The target is the S1-like domain of chloroplast translation initiation factor IF-1 from barley (Hordeum vulgare): REKKNPREAKVTFEGLVTEALPNGMFRVRLENDTIILGYISGKIRSSSIRILMGDRVKIEVSRYDSSKGRIIYRLP

The starting design is an 83-residue minibinder: QQQQEEEEEEKVKNYTKMVNDYAEENADDPDEDEFEDVYFILMVDLMKFAAKKSKKKVKKLIKLLKKLRKLLLKLAAKKKAQQ

Predicted complex (target, then binder):
Amino acid sequence: REKKNPREAKVTFEGLVTEALPNGMFRVRLENDTIILGYISGKIRSSSIRILMGDRVKIEVSRYDSSKGRIIYRLP
Amino acid sequence: QQQQEEEEEEKVKNYTKMVNDYAEENADDPDEDEFEDVYFILMVDLMKFAAKKSKKKVKKLIKLLKKLRKLLLKLAAKKKAQQ
């Protein structure tokens, strides 16, 4: 039986931060070469993790606007 | 261009729908991750329209942001009262 779950409704991709933008935004190139606009999730902000150009990240693409996403994890 | 202006006006209308849809879907139990997404989407275009000095679009997006914040506060208060 399928149950609506916010986390299960969101699509997660891996990507490369190609540019750090003003106001805490980032340009992220996904594995499929799509470029989207990312922002840092509240959880990452509270954990003092810094996201920089060249970092590999996990990003959840918004179901409201597929050109935007929330960076949820910095990859090693 | 007038074509770009018409596309931007349609985006603002779609943002009203987006906020209303979020409010309906999250009336009892708000999804905080989706709130962050909706807020970010609005803030991106707000900054764009502010840079272009598009006062009408800025004012409309600010109204939507205020509506979104009021909704979250109302839901938080409702949850607290139910405990």
């Amino acid at each position: 039986r399928e149950k609506k779950n916010p986390r299960e409704a969101k699509v997660t991709f891996e990507g490369l931060v190609t540019e750090a933008l003003p106001n805490g935004m980032f340009r992220v190139r996904l594995e499929n070469d799509t470029i989207i606009l990312g922002y840092i999730s509240g959880k990452i902000r509270s954990s003092s993790i810094r996201i920089l150009m060249g970092d590999r990240v996990k990003i959840e693409v918004s179901r409201y606007d597929s050109s935007k996403g929330r960076i949820i994890y910095r990859l090693p | 261009q007038q074509q770009q202006e018409e596309e931007e006006e349609e985006k603002v209308k779609n943002y009203t729908k987006m906020v209303n849809d979020y409010a309906e879907e999250n009336a009892d139990d708000p999804d905080e991750d989706e709130f962050e997404d909706v807020y970010f989407i609005l803030m991106v275009d707000l900054m764009k329209f502010a840079a272009k000095k598009s006062k009408k679009k800025v004012k409309k997006l600010i109204k939507l942001l205020k509506k979104l914040r009021k909704l979250l506060l109302k839901l938080a208060a409702k949850k607290k009262a139910q405990q």

The binder's second helix lies across a site formed by target strands and loops. There the target offers nonpolar and aromatic side chains (Met25, Leu37, Tyr39, Tyr64) among charged ones (Glu60, Arg63, Asp65, Lys68, Arg70). The binder's first helix also reaches target Arg63 and Tyr64. All structures and outcomes here are computed predictions, and none comes from an experiment.

## Mutant 1

Met18Lys, Glu36Ser, Phe40Met and Met47Tyr alter the starting binder. Met18 touches target Tyr64, Glu36 pairs with target Arg70, Phe40 covers target Met25, Leu37, Tyr39 and Lys68, and Met47 meets target Asn23 and Met25.

The mutant ranks far worse, so the start remains the running best. No reliable binding position emerges, and no single replacement can be blamed.

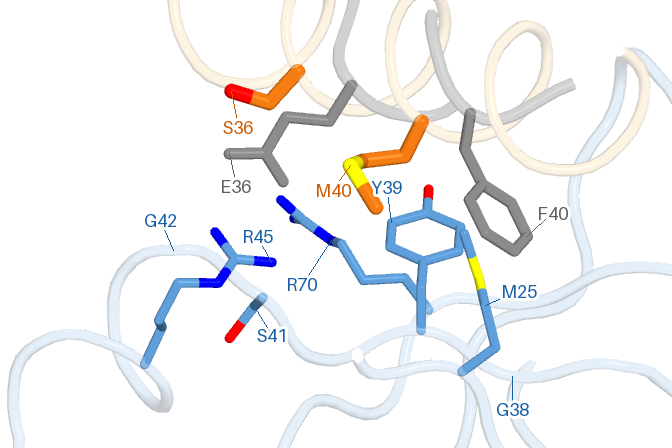
Phe40Met and Glu36Ser are shown with target Met25, Tyr39 and Arg70, with old side chains gray, new ones orange and target residues blue. Here and below, any dashes link polar atoms that lie close in one sampled model; the discussion ignores those that don't recur across predictions.

## Mutant 2

Glu25Tyr, Glu34Trp and Val44Tyr introduce aromatic rings. Both glutamates form salt bridges with target Arg63, while Val44 rests against target Leu37 and Lys68.

This combination comes out behind in the prediction. The binder shifts, and Tyr25 and Trp34 meet the target's N-terminal stretch, while Tyr44 adds target Met25. The new packing may not repay the lost salt bridges.

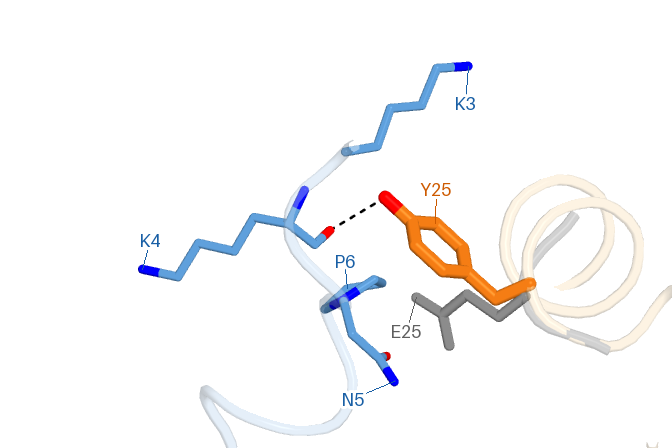
Glu25Tyr appears with target Lys3 to Pro6, with the old binder overlaid on the new pose.

## Mutant 3

Glu34Val and Val38Met change neighbors of target Tyr64, while Phe40Ile and Val44Trp change neighbors of target Leu37 and Lys68.

The result is probably inferior by the score and is set aside. In a shifted pose, Val34 and Met38 make no lasting contact, and Ile40 keeps only target Met25 and Tyr39. Trp44 gains target Met25, perhaps too little to compensate.

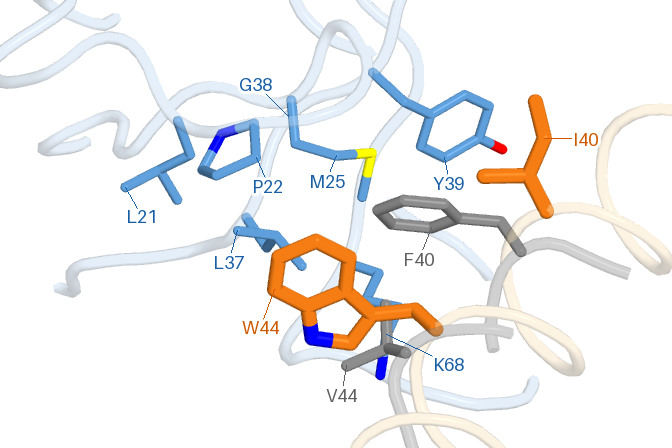
Phe40Ile and Val44Trp are drawn with target Met25, Leu37, Tyr39 and Lys68.

## Mutant 4

Asp37Phe replaces a second-helix aspartate that hydrogen-bonds to target Tyr39, touches Ser62 and forms a salt bridge with Arg70.

It ranks better and becomes the running best. Phe37 keeps the backbone hydrogen bond to target Tyr39 and lies against Tyr39, Glu60, Ser62, Gly69 and Arg70. Even charged side chains have carbon stems that a ring can cover, which may outweigh the lost salt bridge. The binder also shifts, bringing its Lys11 and Tyr15 to target Asp65.

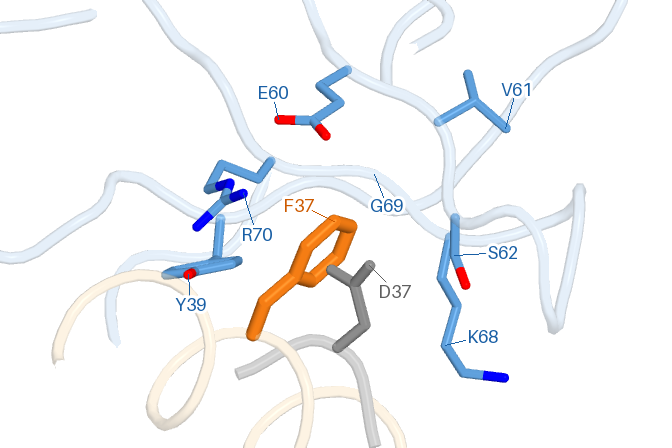
Asp37Phe is shown among target Tyr39, Glu60, Ser62, Gly69 and Arg70.

## Mutant 5

Glu8Asp, Glu34Asp, Val38Ala and Leu46Ile are tried together. Of the old residues, only Glu34 now engages the target, pairing with Arg70 near the like-charged Glu60.

The mutant ranks about level and is not kept. Asp34 pairs with target Arg7 and Arg70, while binder Lys11 loses its salt bridge, so gains and losses may cancel.

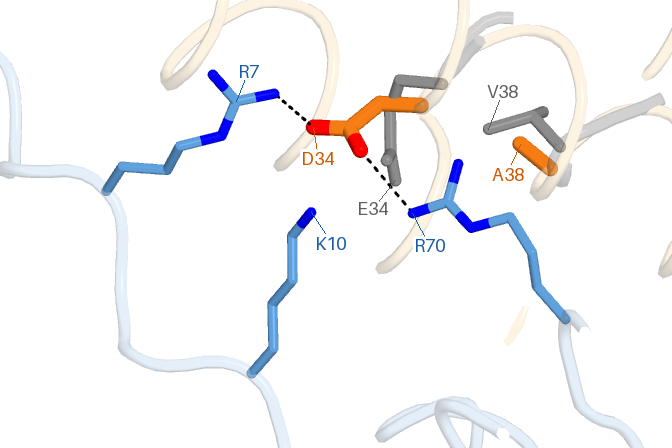
Glu34Asp and Val38Ala appear with target Arg7, Lys10 and Arg70.

## Mutant 6

Glu36Leu, Phe37Gln, Phe40Leu and Asp45Glu all fall in the second helix. Glu36, Phe37 and Phe40 touch target Tyr39, and Asp45 pairs with target Lys68.

The prediction puts this mutant far behind, with no dependable pose. Losing both rings is a plausible cause, though the other replacements may contribute.

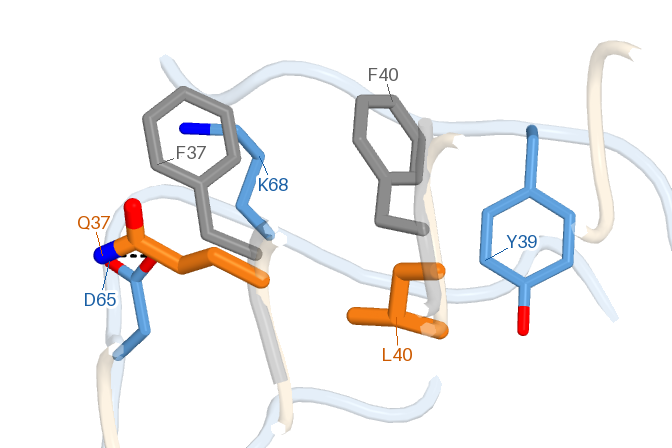
Phe37Gln and Phe40Leu are drawn with target Tyr39, Asp65 and Lys68, with the old binder overlaid on the new pose.

## Mutant 7

Ala27Glu adds a charge at a loop position with no lasting target contact.

The ranking is essentially unchanged, and Ala27 stays. The glutamate finds no partner on the target either, which probably explains the tie.

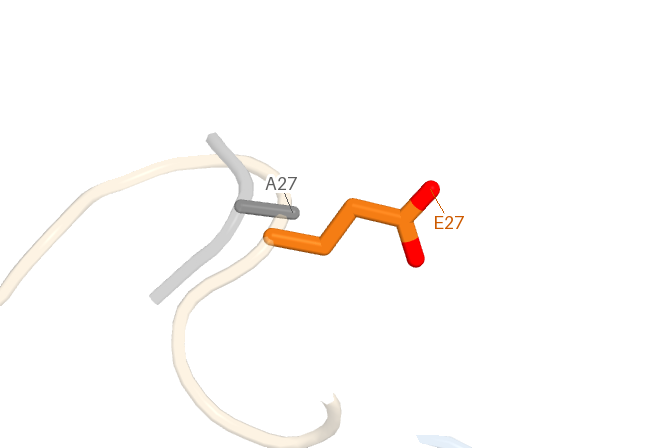
Ala27Glu is shown with no target residue near enough to draw.

## Mutant 8

Thr16Tyr in the first helix, Ser54Ala in a loop, and Leu71Ile and Leu73Lys in the third helix all replace residues outside the interface.

Slightly superior by the score, this mutant becomes the running best, carrying all four forward with Phe37. The new residues also stay off the target, so contacts do not explain the small gain.

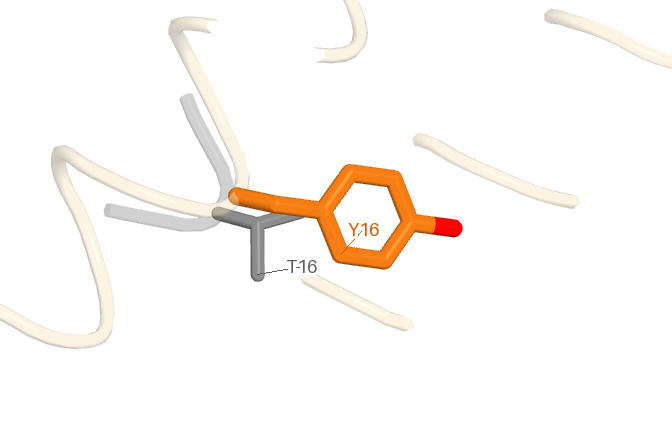
Thr16Tyr appears with no target residue in drawing range.

## Mutant 9

Glu34Asp, now alone, shortens a side chain that pairs with target Lys10 and Arg70 and sits near target Glu60.

It comes out about even and is not adopted. Asp34 pairs with target Arg7 and Arg70, suggesting that either acid serves here.

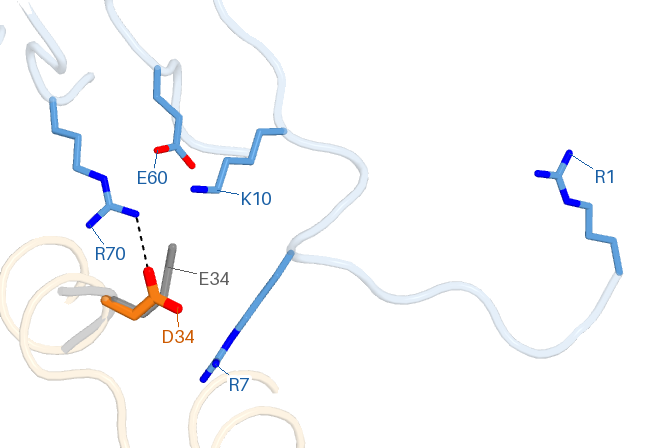
Glu34Asp is drawn with target Arg7, Lys10, Glu60 and Arg70.

## Mutant 10

The replacements are Lys11Gln, Asn14Tyr, Met18Trp and Phe37Trp. Lys11 pairs with target Asp65, Asn14 grazes target Tyr64, Met18 leans on that same ring, and Phe37 lies against target Tyr39 and Arg70.

The mutant ranks far worse and cannot be placed with confidence. The larger side chains may crowd the interface, and the lost salt bridge could also matter.

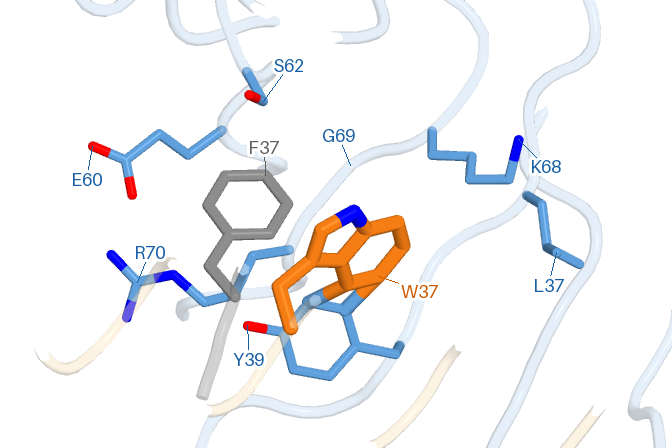
Phe37Trp is shown among target Tyr39, Glu60, Ser62 and Arg70.

## Mutant 11

Met18Ile, Asp21Tyr, Glu25Asp and Phe40Met come together. Met18 and Asp21 contact target Tyr64, Glu25 pairs with target Arg63, and Phe40 covers the strands around target Leu37.

By the score this is far inferior, and its pose is uncertain. As in mutant 1, flexible methionine may substitute poorly for a flat ring, but neither mutant isolates that replacement.

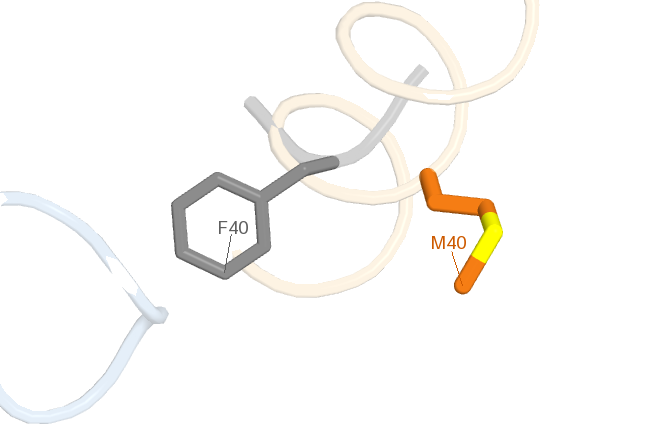
Phe40Met appears with the old binder overlaid on the new pose and no target residue near enough to draw.

## Mutant 12

Phe37Asp, Phe40Asn, Val44Thr and Lys48Thr put small polar residues along the second helix. Phe37, Phe40 and Val44 together cover target Leu37, Tyr39 and Lys68, whereas Lys48 has no regular partner.

The mutant falls far behind in the prediction, without a credible pose. The starting design docks with Asp37, so the wider loss of nonpolar surface is a likelier cause than that reversal alone.

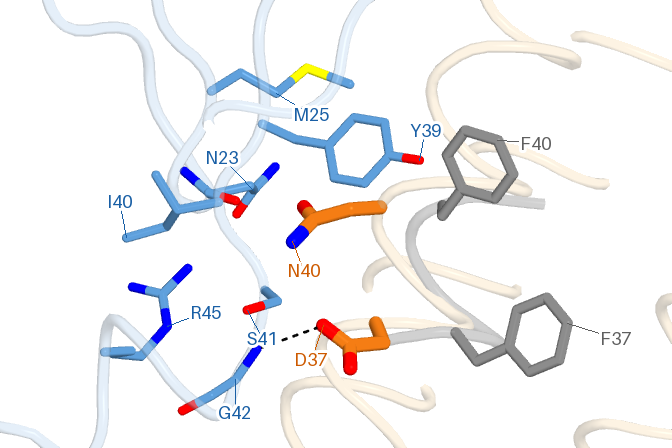
Phe37Asp and Phe40Asn are drawn with target Met25 and Tyr39, with the old binder overlaid on the new pose.

## Mutant 13

Lys17Trp, Met18Phe and Ile41Asp span the first two helices. Lys17 brushes target Tyr64, Met18 rests on it, and Ile41 lies against target Lys68.

This set ranks far worse, leaving no trustworthy contacts to read. Aspartate might pair with a lysine, but burying its charge could be costly, as could extra bulk beside target Tyr64.

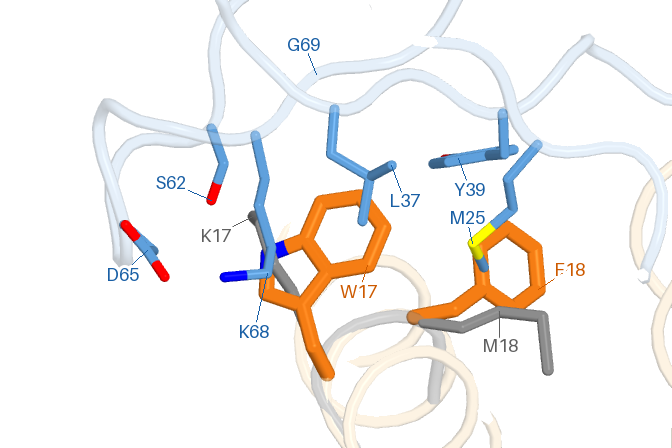
Lys17Trp and Met18Phe appear with target Tyr39, Asp65 and Lys68, with the old binder overlaid on the new pose.

## Mutant 14

Glu34Asp and Val38Ala return, joined by Leu72Phe in the third helix. Only Glu34 has steady target partners, forming salt bridges with Lys10 and Arg70 close to Glu60.

The mutant comes out ahead, and all three replacements enter the running best. Asp34 keeps target Arg70 and avoids Glu60, while Ala38 and Phe72 stay off the target. Reduced repulsion might help, but Glu34Asp makes little difference in mutants 5 and 9, so contacts leave the gain unexplained.

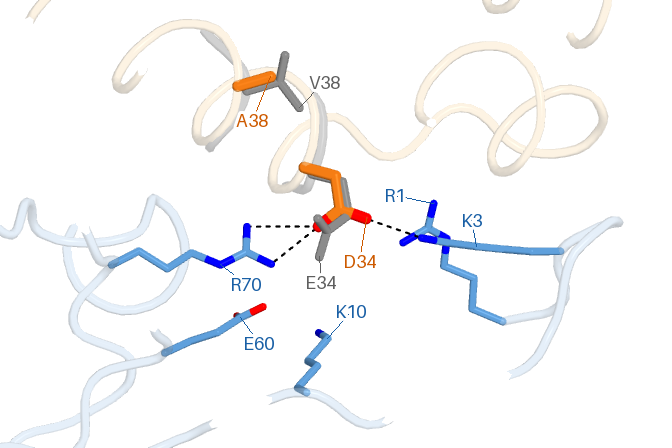
Glu34Asp and Val38Ala are shown with target Lys10, Glu60 and Arg70.

## Mutant 15

Asp45Trp replaces a second-helix acid that pairs with target Lys68 and lies near target Asp65.

It ranks far worse than the running best, and no convincing pose remains. This replacement alone is responsible, perhaps through the lost salt bridge, the ring's bulk, or both.

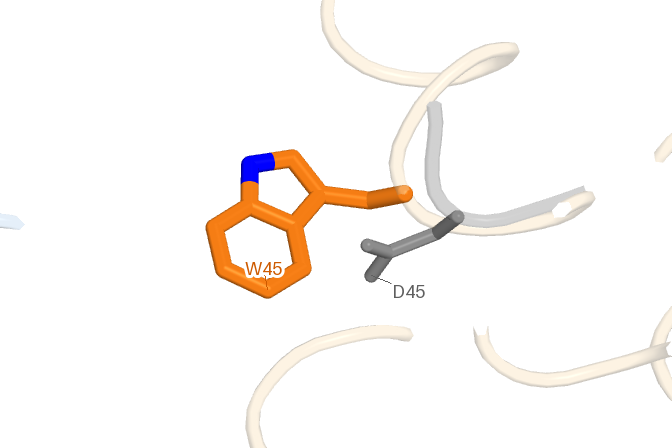
Asp45Trp is shown with the old binder overlaid on the new pose and no target residue in drawing range.

## The resulting design

The overall best is mutant 14, which ranks far better than the start and has a confidently predicted interface. It carries Thr16Tyr, Glu34Asp, Asp37Phe, Val38Ala, Ser54Ala, Leu71Ile, Leu72Phe and Leu73Lys.

Its sequence is: QQQQEEEEEEKVKNYYKMVNDYAEENADDPDEDDFEFAYFILMVDLMKFAAKKAKKKVKKLIKLLKKLRKIFKKLAAKKKAQQ

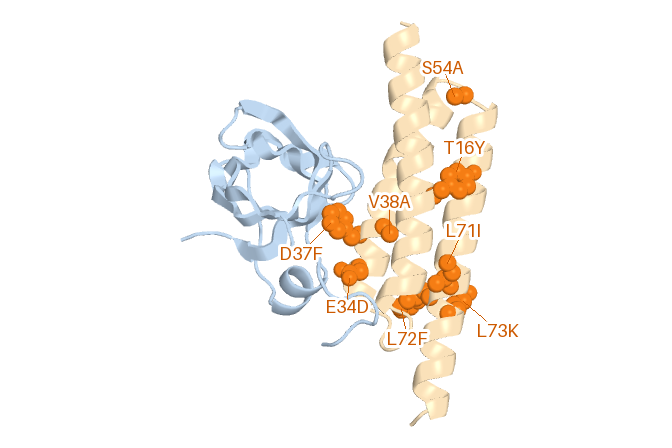
The whole final complex shows the target in pale blue, the binder in pale orange and the replaced side chains as orange spheres.

The predictions favor a nonpolar face on the binder's second helix, with Phe37 against target Tyr39 and Arg70, Phe40 over target Met25 and Leu37, and Ile41 and Val44 along target Lys68. Of these, only Phe37 has its benefit isolated. Around that face they favor an acid at binder position 34 for target Arg70, and Asp45 for target Lys68. In the first helix, the modelled interface uses Lys11 and Tyr15 for target Asp65, Lys17, Met18 and Asp21 for target Tyr64, and Glu25 for target Arg63.

The predictions disfavor tryptophan at binder position 45, along with combinations that remove Phe40, make the nonpolar face polar, or crowd large rings beside target Tyr64.